The target was an exosome subunit from Methanohalophilus, or possibly one domain of it.

Target sequence: MIHYITLRVTAHATEDRDRVVSSLKFLLPDIIRNSSDIDNQINTLVVDGHYGNPMVLYSLDLKRKAETSAFMDRLVSELSKSQREELVRQLDERLDDQLMLHLRFSKQEAYSGKLVTESSSDAIAVKIKIATYPKDRNKALEMLEDFFERV

The site combined the target's N-terminal strand (M1 to Y4), a charged stretch from D61 to K65, and a region including K129 and the loop residues Y133 and P134. A 94-residue minibinder faced it mainly through helices 3 and 4.

Starting binder sequence: SDEELVRRAEEVLKGMSPEKRKEVIDAFREFQRKTREIKEKNGGKLNEKNKQEVYKKAEEFDEIMIDKAGKYPPVESMEKMYELLEEQVDLIVN

In silico complex, binder last:
Amino acid sequence: MIHYITLRVTAHATEDRDRVVSSLKFLLPDIIRNSSDIDNQINTLVVDGHYGNPMVLYSLDLKRKAETSAFMDRLVSELSKSQREELVRQLDERLDDQLMLHLRFSKQEAYSGKLVTESSSDAIAVKIKIATYPKDRNKALEMLEDFFERV
Amino acid sequence: SDEELVRRAEEVLKGMSPEKRKEVIDAFREFQRKTREIKEKNGGKLNEKNKQEVYKKAEEFDEIMIDKAGKYPPVESMEKMYELLEEQVDLIVN
């Protein structure tokens, strides 16, 4: 089962903060993105950047089954078949020892309405916490394969 | 001990509304009671079928936890609660 999903993205001092927030919101299913409360749910943290230029960390946590399920459904529907196949091949390296799946998506492509995986650290970071009883990496991998192989 | 895990759970969940926190804590106590009963009925040892029963009850608690989550508790507190559940499962199974 999925315990929670976290989304994190940084707006650097040279970036338009509203565009970065829009990129984050693109990843969200309609039930979350269209909530009248969405802007209150997104946490904002201003941090000092290099040379004193401020950066803004935006974060959102999905903790309810309806939210995590809708997010996974959106992820599967927005990724192409070839992108899902590539993610399945990479699951073993993306799933850490605490059964957290690490995904990254392009900020720029998300702003343009397209979900594209990102290799750089300047990305929308998504973490998906997987639970199995007992804790079993192979069961977590099987569950994630089933998610991404759904039609 | 069971009561120590409950006290830690109450502290971890103190940001929840009293009503939702009570539901989660009551579910955790019911999990402890039912899994202890399974272990006692088998003389303090669990066969593979009984272990699967314990694991299924742990999943049932998780579903209650994720059903009652909202703005509170924060993810860090949910993580600590899930760690407490894993400790209880380990104590029952091993």

All structures and binding effects described here were predicted by computation, and none was measured. Each mutant was compared with the parent sequence, meaning the best design up to that point.

## Mutant 1: L85K

L85K put a charge on binder helix 4, where leucine had rested against target Y133. The mutant ranked lower and was dropped. No reliable binding pose emerged, but lysine was probably a poor substitute for a nonpolar contact with the ring.

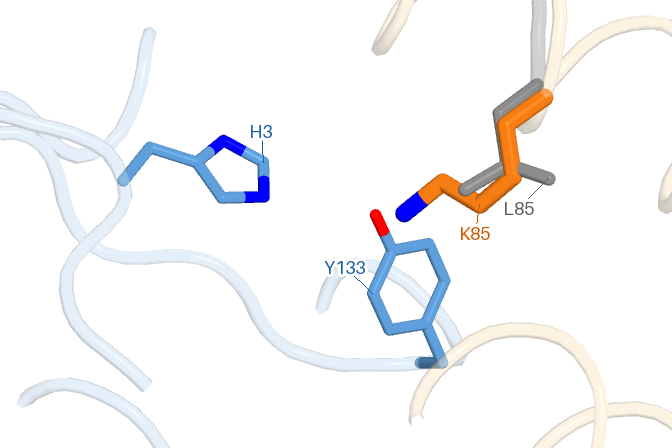
L85K, overlaid on the parent's pose near target H3 and Y133, with the old side chain gray, the new one orange and target residues blue. Dashes in these pictures mark polar contacts in a single prediction; the text counts only contacts that most of the models share.

## Mutant 2: D62M

D62M removed a helix 3 aspartate that touched target M1 and hydrogen-bonded to H3 and Y133. The replacement was predicted to be very harmful and was not kept. The complex could not be modelled with confidence, plausibly because methionine could not reproduce the carboxylate's hydrogen bonds.

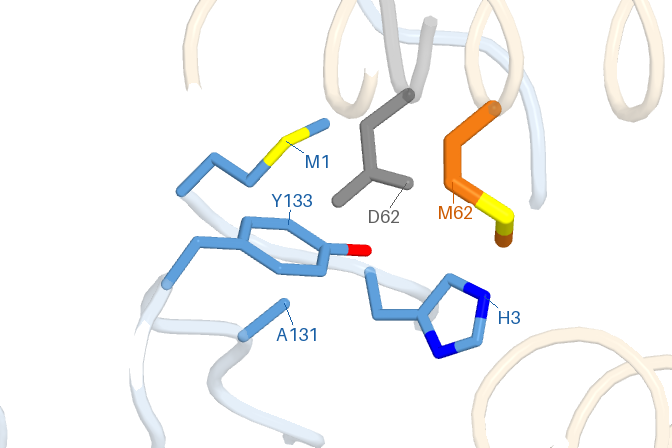
D62M beside target M1, H3, A131 and Y133.

## Mutant 3: D62L

D62L exchanged the same partner of target H3 and Y133 for a nonpolar residue of similar shape. It ranked far lower, and D62 stayed. This pose was also uncertain, but the result suggested that shape alone was not enough here.

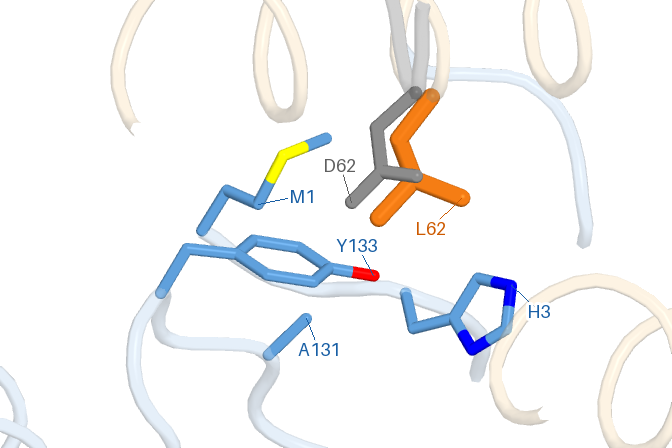
D62L with target M1, H3, A131 and Y133.

## Mutant 4: P73L

P73L altered the loop between binder helices 3 and 4, where the proline's backbone hydrogen-bonded to target K63. It was expected to enhance affinity and entered the parent sequence.

Leucine kept that bond and added no contact of its own. Elsewhere, binder Y82 gained contacts with target A131, T132 and Y133, and binder K20 moved away from the like charge of target R64. Binder I66 and A69 lost their respective contacts with target K65 and R64. Removing proline's constraint may have let the helices settle more favorably.

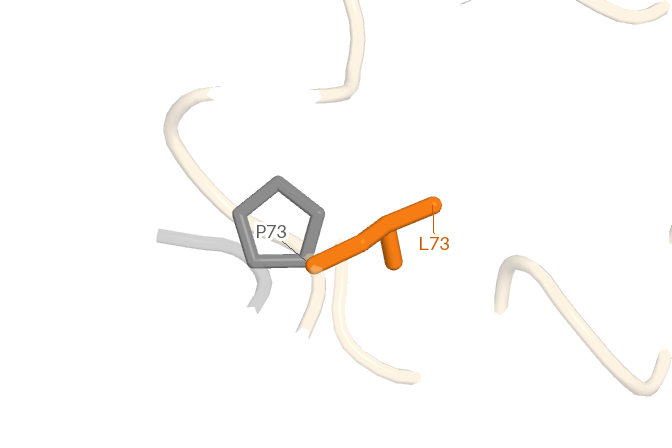
P73L, with no target residue near enough to be drawn.

## Mutant 5: D62M

D62M was tried on the new parent sequence, where the aspartate still hydrogen-bonded to target H3 and Y133. The mutant was expected to be a much weaker binder and was discarded. It again lacked a dependable pose, suggesting that the altered loop could not compensate for those bonds.

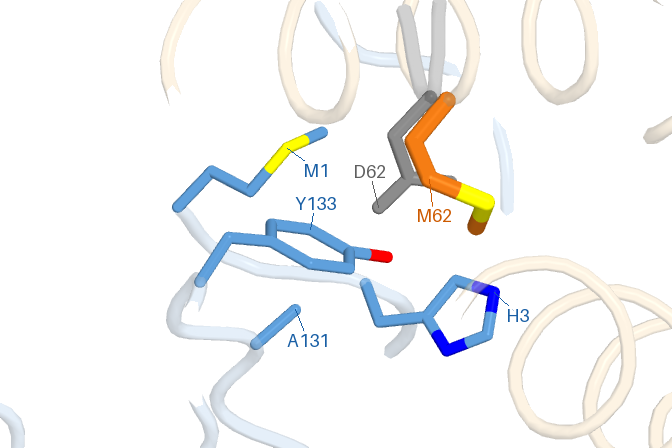
D62M in the P73L background, near target M1, H3, A131 and Y133.

## Mutant 6: V75K

V75K replaced a helix 4 valine lying against target Y4, D61 and K63. It was predicted to be harmless but no improvement, so valine remained. Lysine still touched Y4, formed a salt bridge with D61 and hydrogen-bonded to target T6. Its proximity to positively charged target R8 and the lost K63 contact may have cancelled those gains.

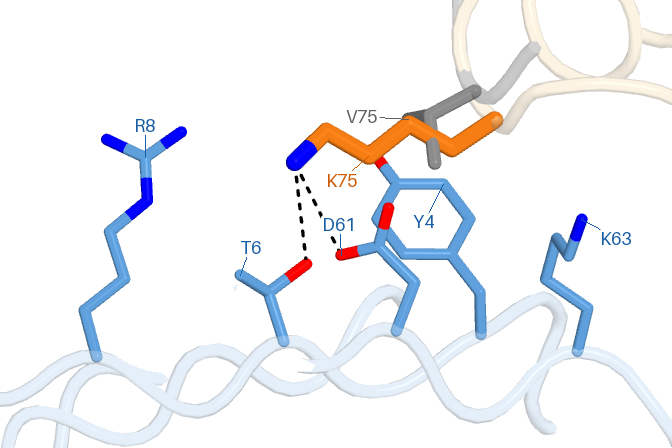
V75K among target Y4, T6, R8, D61 and K63.

## Mutant 7: M78Q

M78Q placed a polar residue on helix 4, where methionine had contacted target K63. The mutant ranked about level with the parent sequence and was not adopted. Glutamine only grazed target H3, Y4 and K63, and a few contacts shifted elsewhere, so the methionine's packing seemed to contribute little.

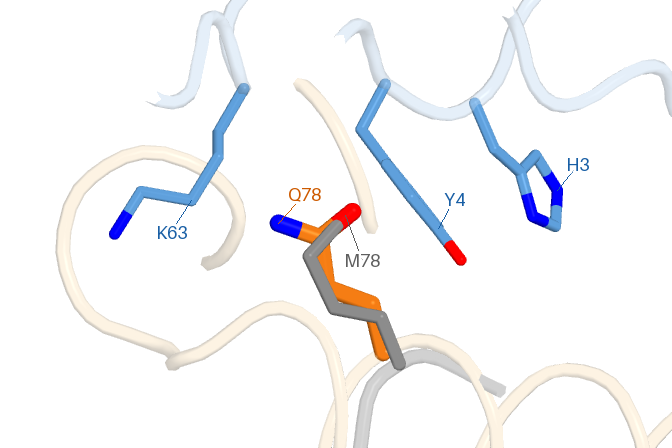
M78Q near target H3, Y4 and K63.

## Mutant 8: I66M

I66M changed a helix 3 isoleucine that, in this parent sequence, touched target H3. The replacement was predicted to be very helpful and was carried forward.

Methionine retained H3 and also reached target R64 and K65, probably because its longer, unbranched chain could lie along their aliphatic portions. Binder E59 newly met target M1, and binder E63 met K65, although binder M78 and Y82 gave up contacts.

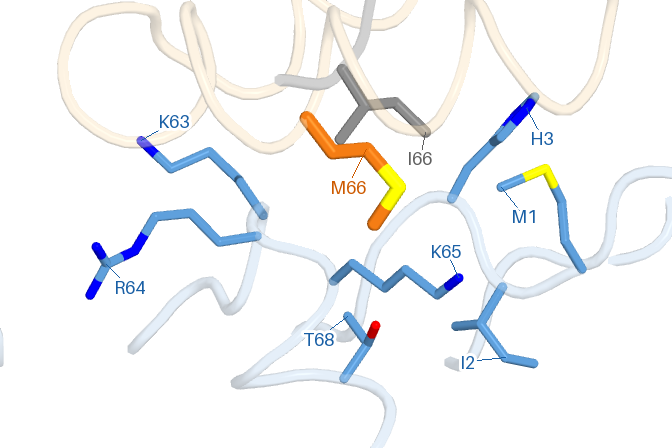
I66M amid target residues including H3, R64 and K65.

## Mutant 9: E79D

E79D shortened a helix 4 glutamate that touched and hydrogen-bonded to target Y4 and formed a salt bridge with K129. It was expected to reduce affinity and was left out. Aspartate preserved these interactions, while binder M78 and Y82 regained contacts and binder E59 lost target M1. The contacts did not clearly explain the decline.

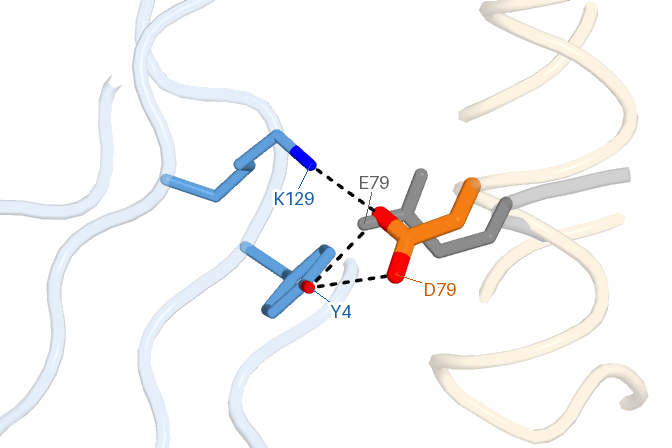
E79D beside target Y4 and K129.

## Mutant 10: Y55V

Y55V removed a helix 3 ring that lay against target Y133 and P134. The mutant ranked lower, so tyrosine was retained. Valine reached only Y133 and was presumably too small to cover this target loop.

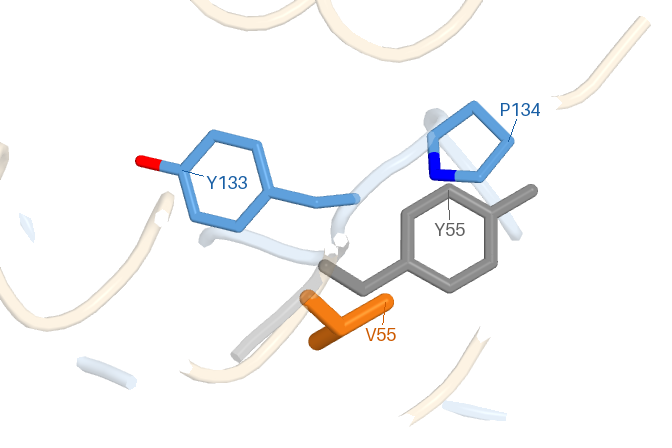
Y55V next to target Y133 and P134.

## Mutant 11: V75H

V75H introduced a ring where valine contacted target Y4, D61 and K63. A large reduction in affinity was expected, and the parent sequence stood. Histidine kept those neighbors and hydrogen-bonded to D61, but the backbone bond from binder G70 to target K63 disappeared. A rigid ring may have been harder to accommodate than small valine or flexible lysine.

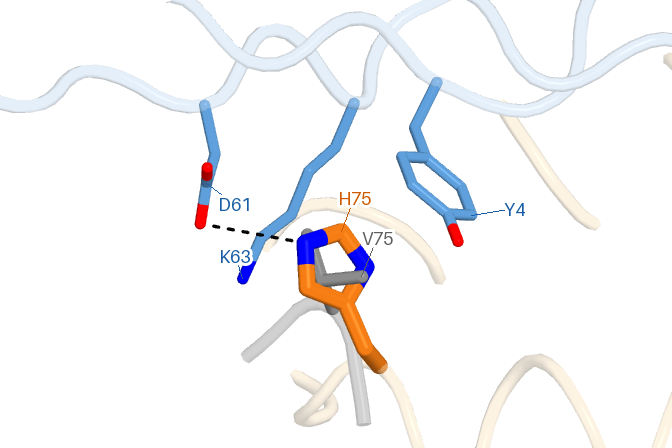
V75H with target Y4, D61 and K63.

## Mutant 12: M66Y

M66Y put an aromatic residue in place of the methionine spanning target H3, R64 and K65. This was predicted to be very harmful, and methionine stayed. Tyrosine touched only H3, and although binder Y82 gained packing, binder E59 lost target M1 and binder E79 lost its hydrogen bond to Y4. The broad ring probably could not follow methionine's path.

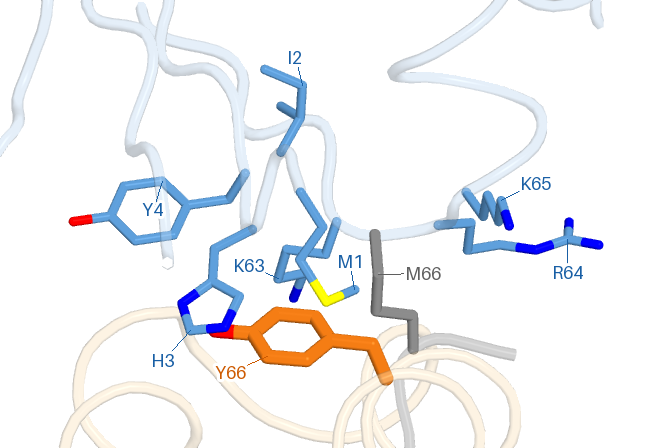
M66Y near target residues including H3, Y4, R64 and K65.

## Mutant 13: L85V

L85V trimmed the helix 4 leucine that contacted target Y133. Expected to be a much stronger binder, this mutant became the parent sequence. Valine still touched Y133, and binder Y82 gained a hydrogen bond to the backbone of target H3. A smaller side chain that remained nonpolar may have allowed helix 4 to seat better.

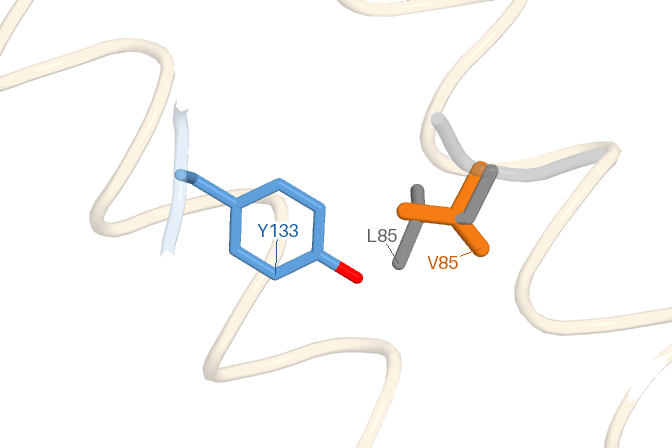
L85V beside target Y133.

## Mutant 14: Y82E

Y82E replaced the helix 4 tyrosine that lay against target H3 and hydrogen-bonded to its backbone. The mutant ranked far lower and was set aside.

Glutamate touched target H3 and Y133 and made a salt bridge with K129, but lacked the backbone bond. Despite some new packing by helix 4, binder E59 lost target M1 and Y133, and binder M66 lost R64. The added charge pair apparently could not make up for these losses.

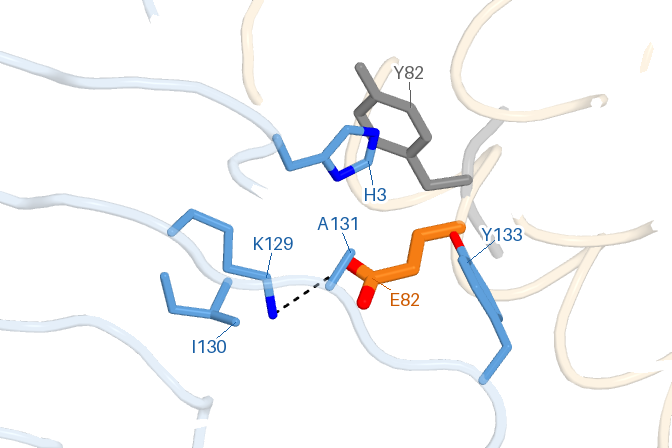
Y82E among target H3, K129, I130, A131 and Y133.

## Mutant 15: D62L

D62L was repeated on the current parent sequence, whose aspartate hydrogen-bonded to target H3 and Y133. It was expected to reduce affinity greatly and was rejected. This time the model showed leucine touching M1, H3 and Y133 without hydrogen bonds, supporting the inference that polar bonding made D62 valuable.

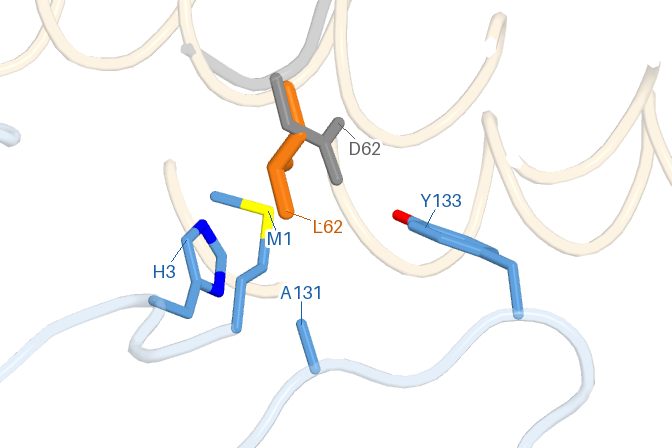
D62L in the later background, with target M1, H3, A131 and Y133.

## Mutant 16: E79D

E79D again shortened the partner of target Y4 and K129, now alongside binder V85. The replacement was predicted to be harmful, so glutamate remained. Aspartate held the same contacts, but binder D62 and Y82 lost their hydrogen bonds to target H3, with Y82 instead engaging A131 and T132. The shorter reach may have pulled the binder out of its preferred position.

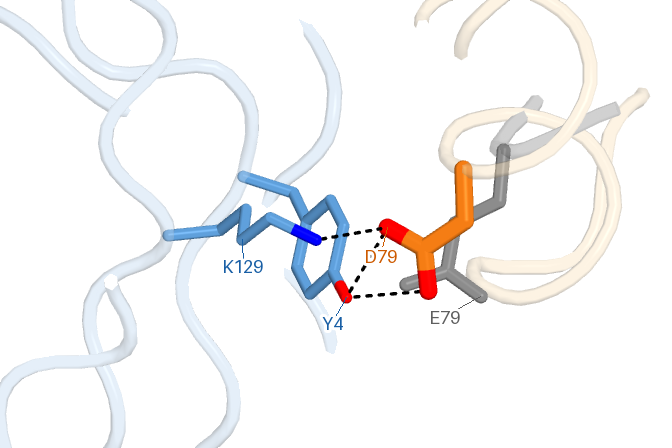
E79D in the L85V background, beside target Y4 and K129.

## Mutant 17: M66R

M66R introduced a long, charged side chain where methionine met target H3, R64 and K65. The mutant was expected to be a weaker binder and was not kept. Arginine preserved that packing and added hydrogen bonds to target T68 and the backbones of I2, H3 and K63. Partly burying a positive charge near R64 and K65 may have cost more than those bonds returned.

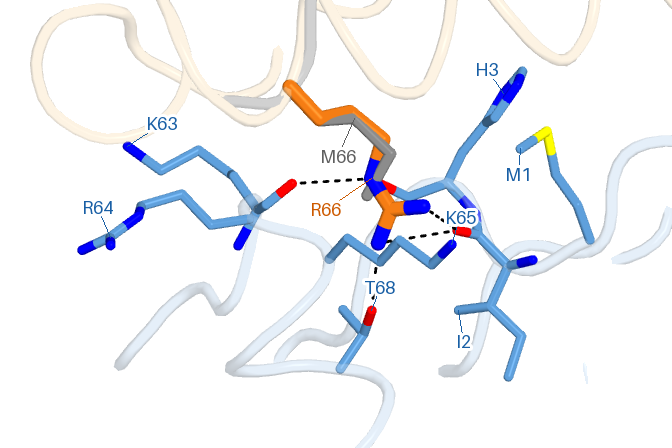
M66R amid target residues including I2, H3, K63, R64, K65 and T68.

## The best design and the target's preferences

The best design was mutant 13, carrying P73L/I66M/L85V, which ranked far higher than the starting binder and had a confidently predicted interface.

Final binder sequence: SDEELVRRAEEVLKGMSPEKRKEVIDAFREFQRKTREIKEKNGGKLNEKNKQEVYKKAEEFDEIMMDKAGKYLPVESMEKMYELVEEQVDLIVN

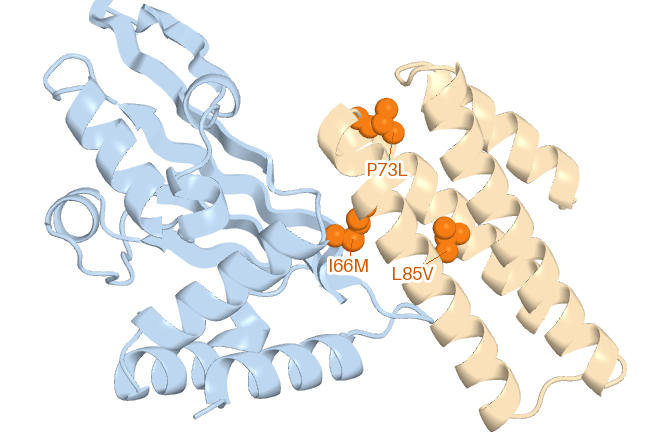
The whole final complex, with the target pale blue, the binder pale orange and the side chains of P73L/I66M/L85V as orange spheres.

On binder helix 3, the predictions favored aspartate at 62 to hydrogen-bond with target H3 and Y133, flexible, uncharged methionine at 66 to span H3, R64 and K65, and tyrosine at 55 to cover Y133 and P134. In the following loop, leucine was preferred to proline at 73, whose backbone, like that of binder G70, bonded to target K63.

On helix 4, they favored glutamate at 79 for target Y4 and K129, tyrosine at 82 for H3, and small, nonpolar valine at 85 against Y133. Position 75 accepted valine or lysine, and 78 methionine or glutamine. The predictions argued against nonpolar residues at 62, tyrosine or arginine at 66, histidine at 75, shorter side chains at 55 and 79, glutamate at 82 and lysine at 85. An added hydrogen bond or salt bridge was not in itself enough to improve predicted binding.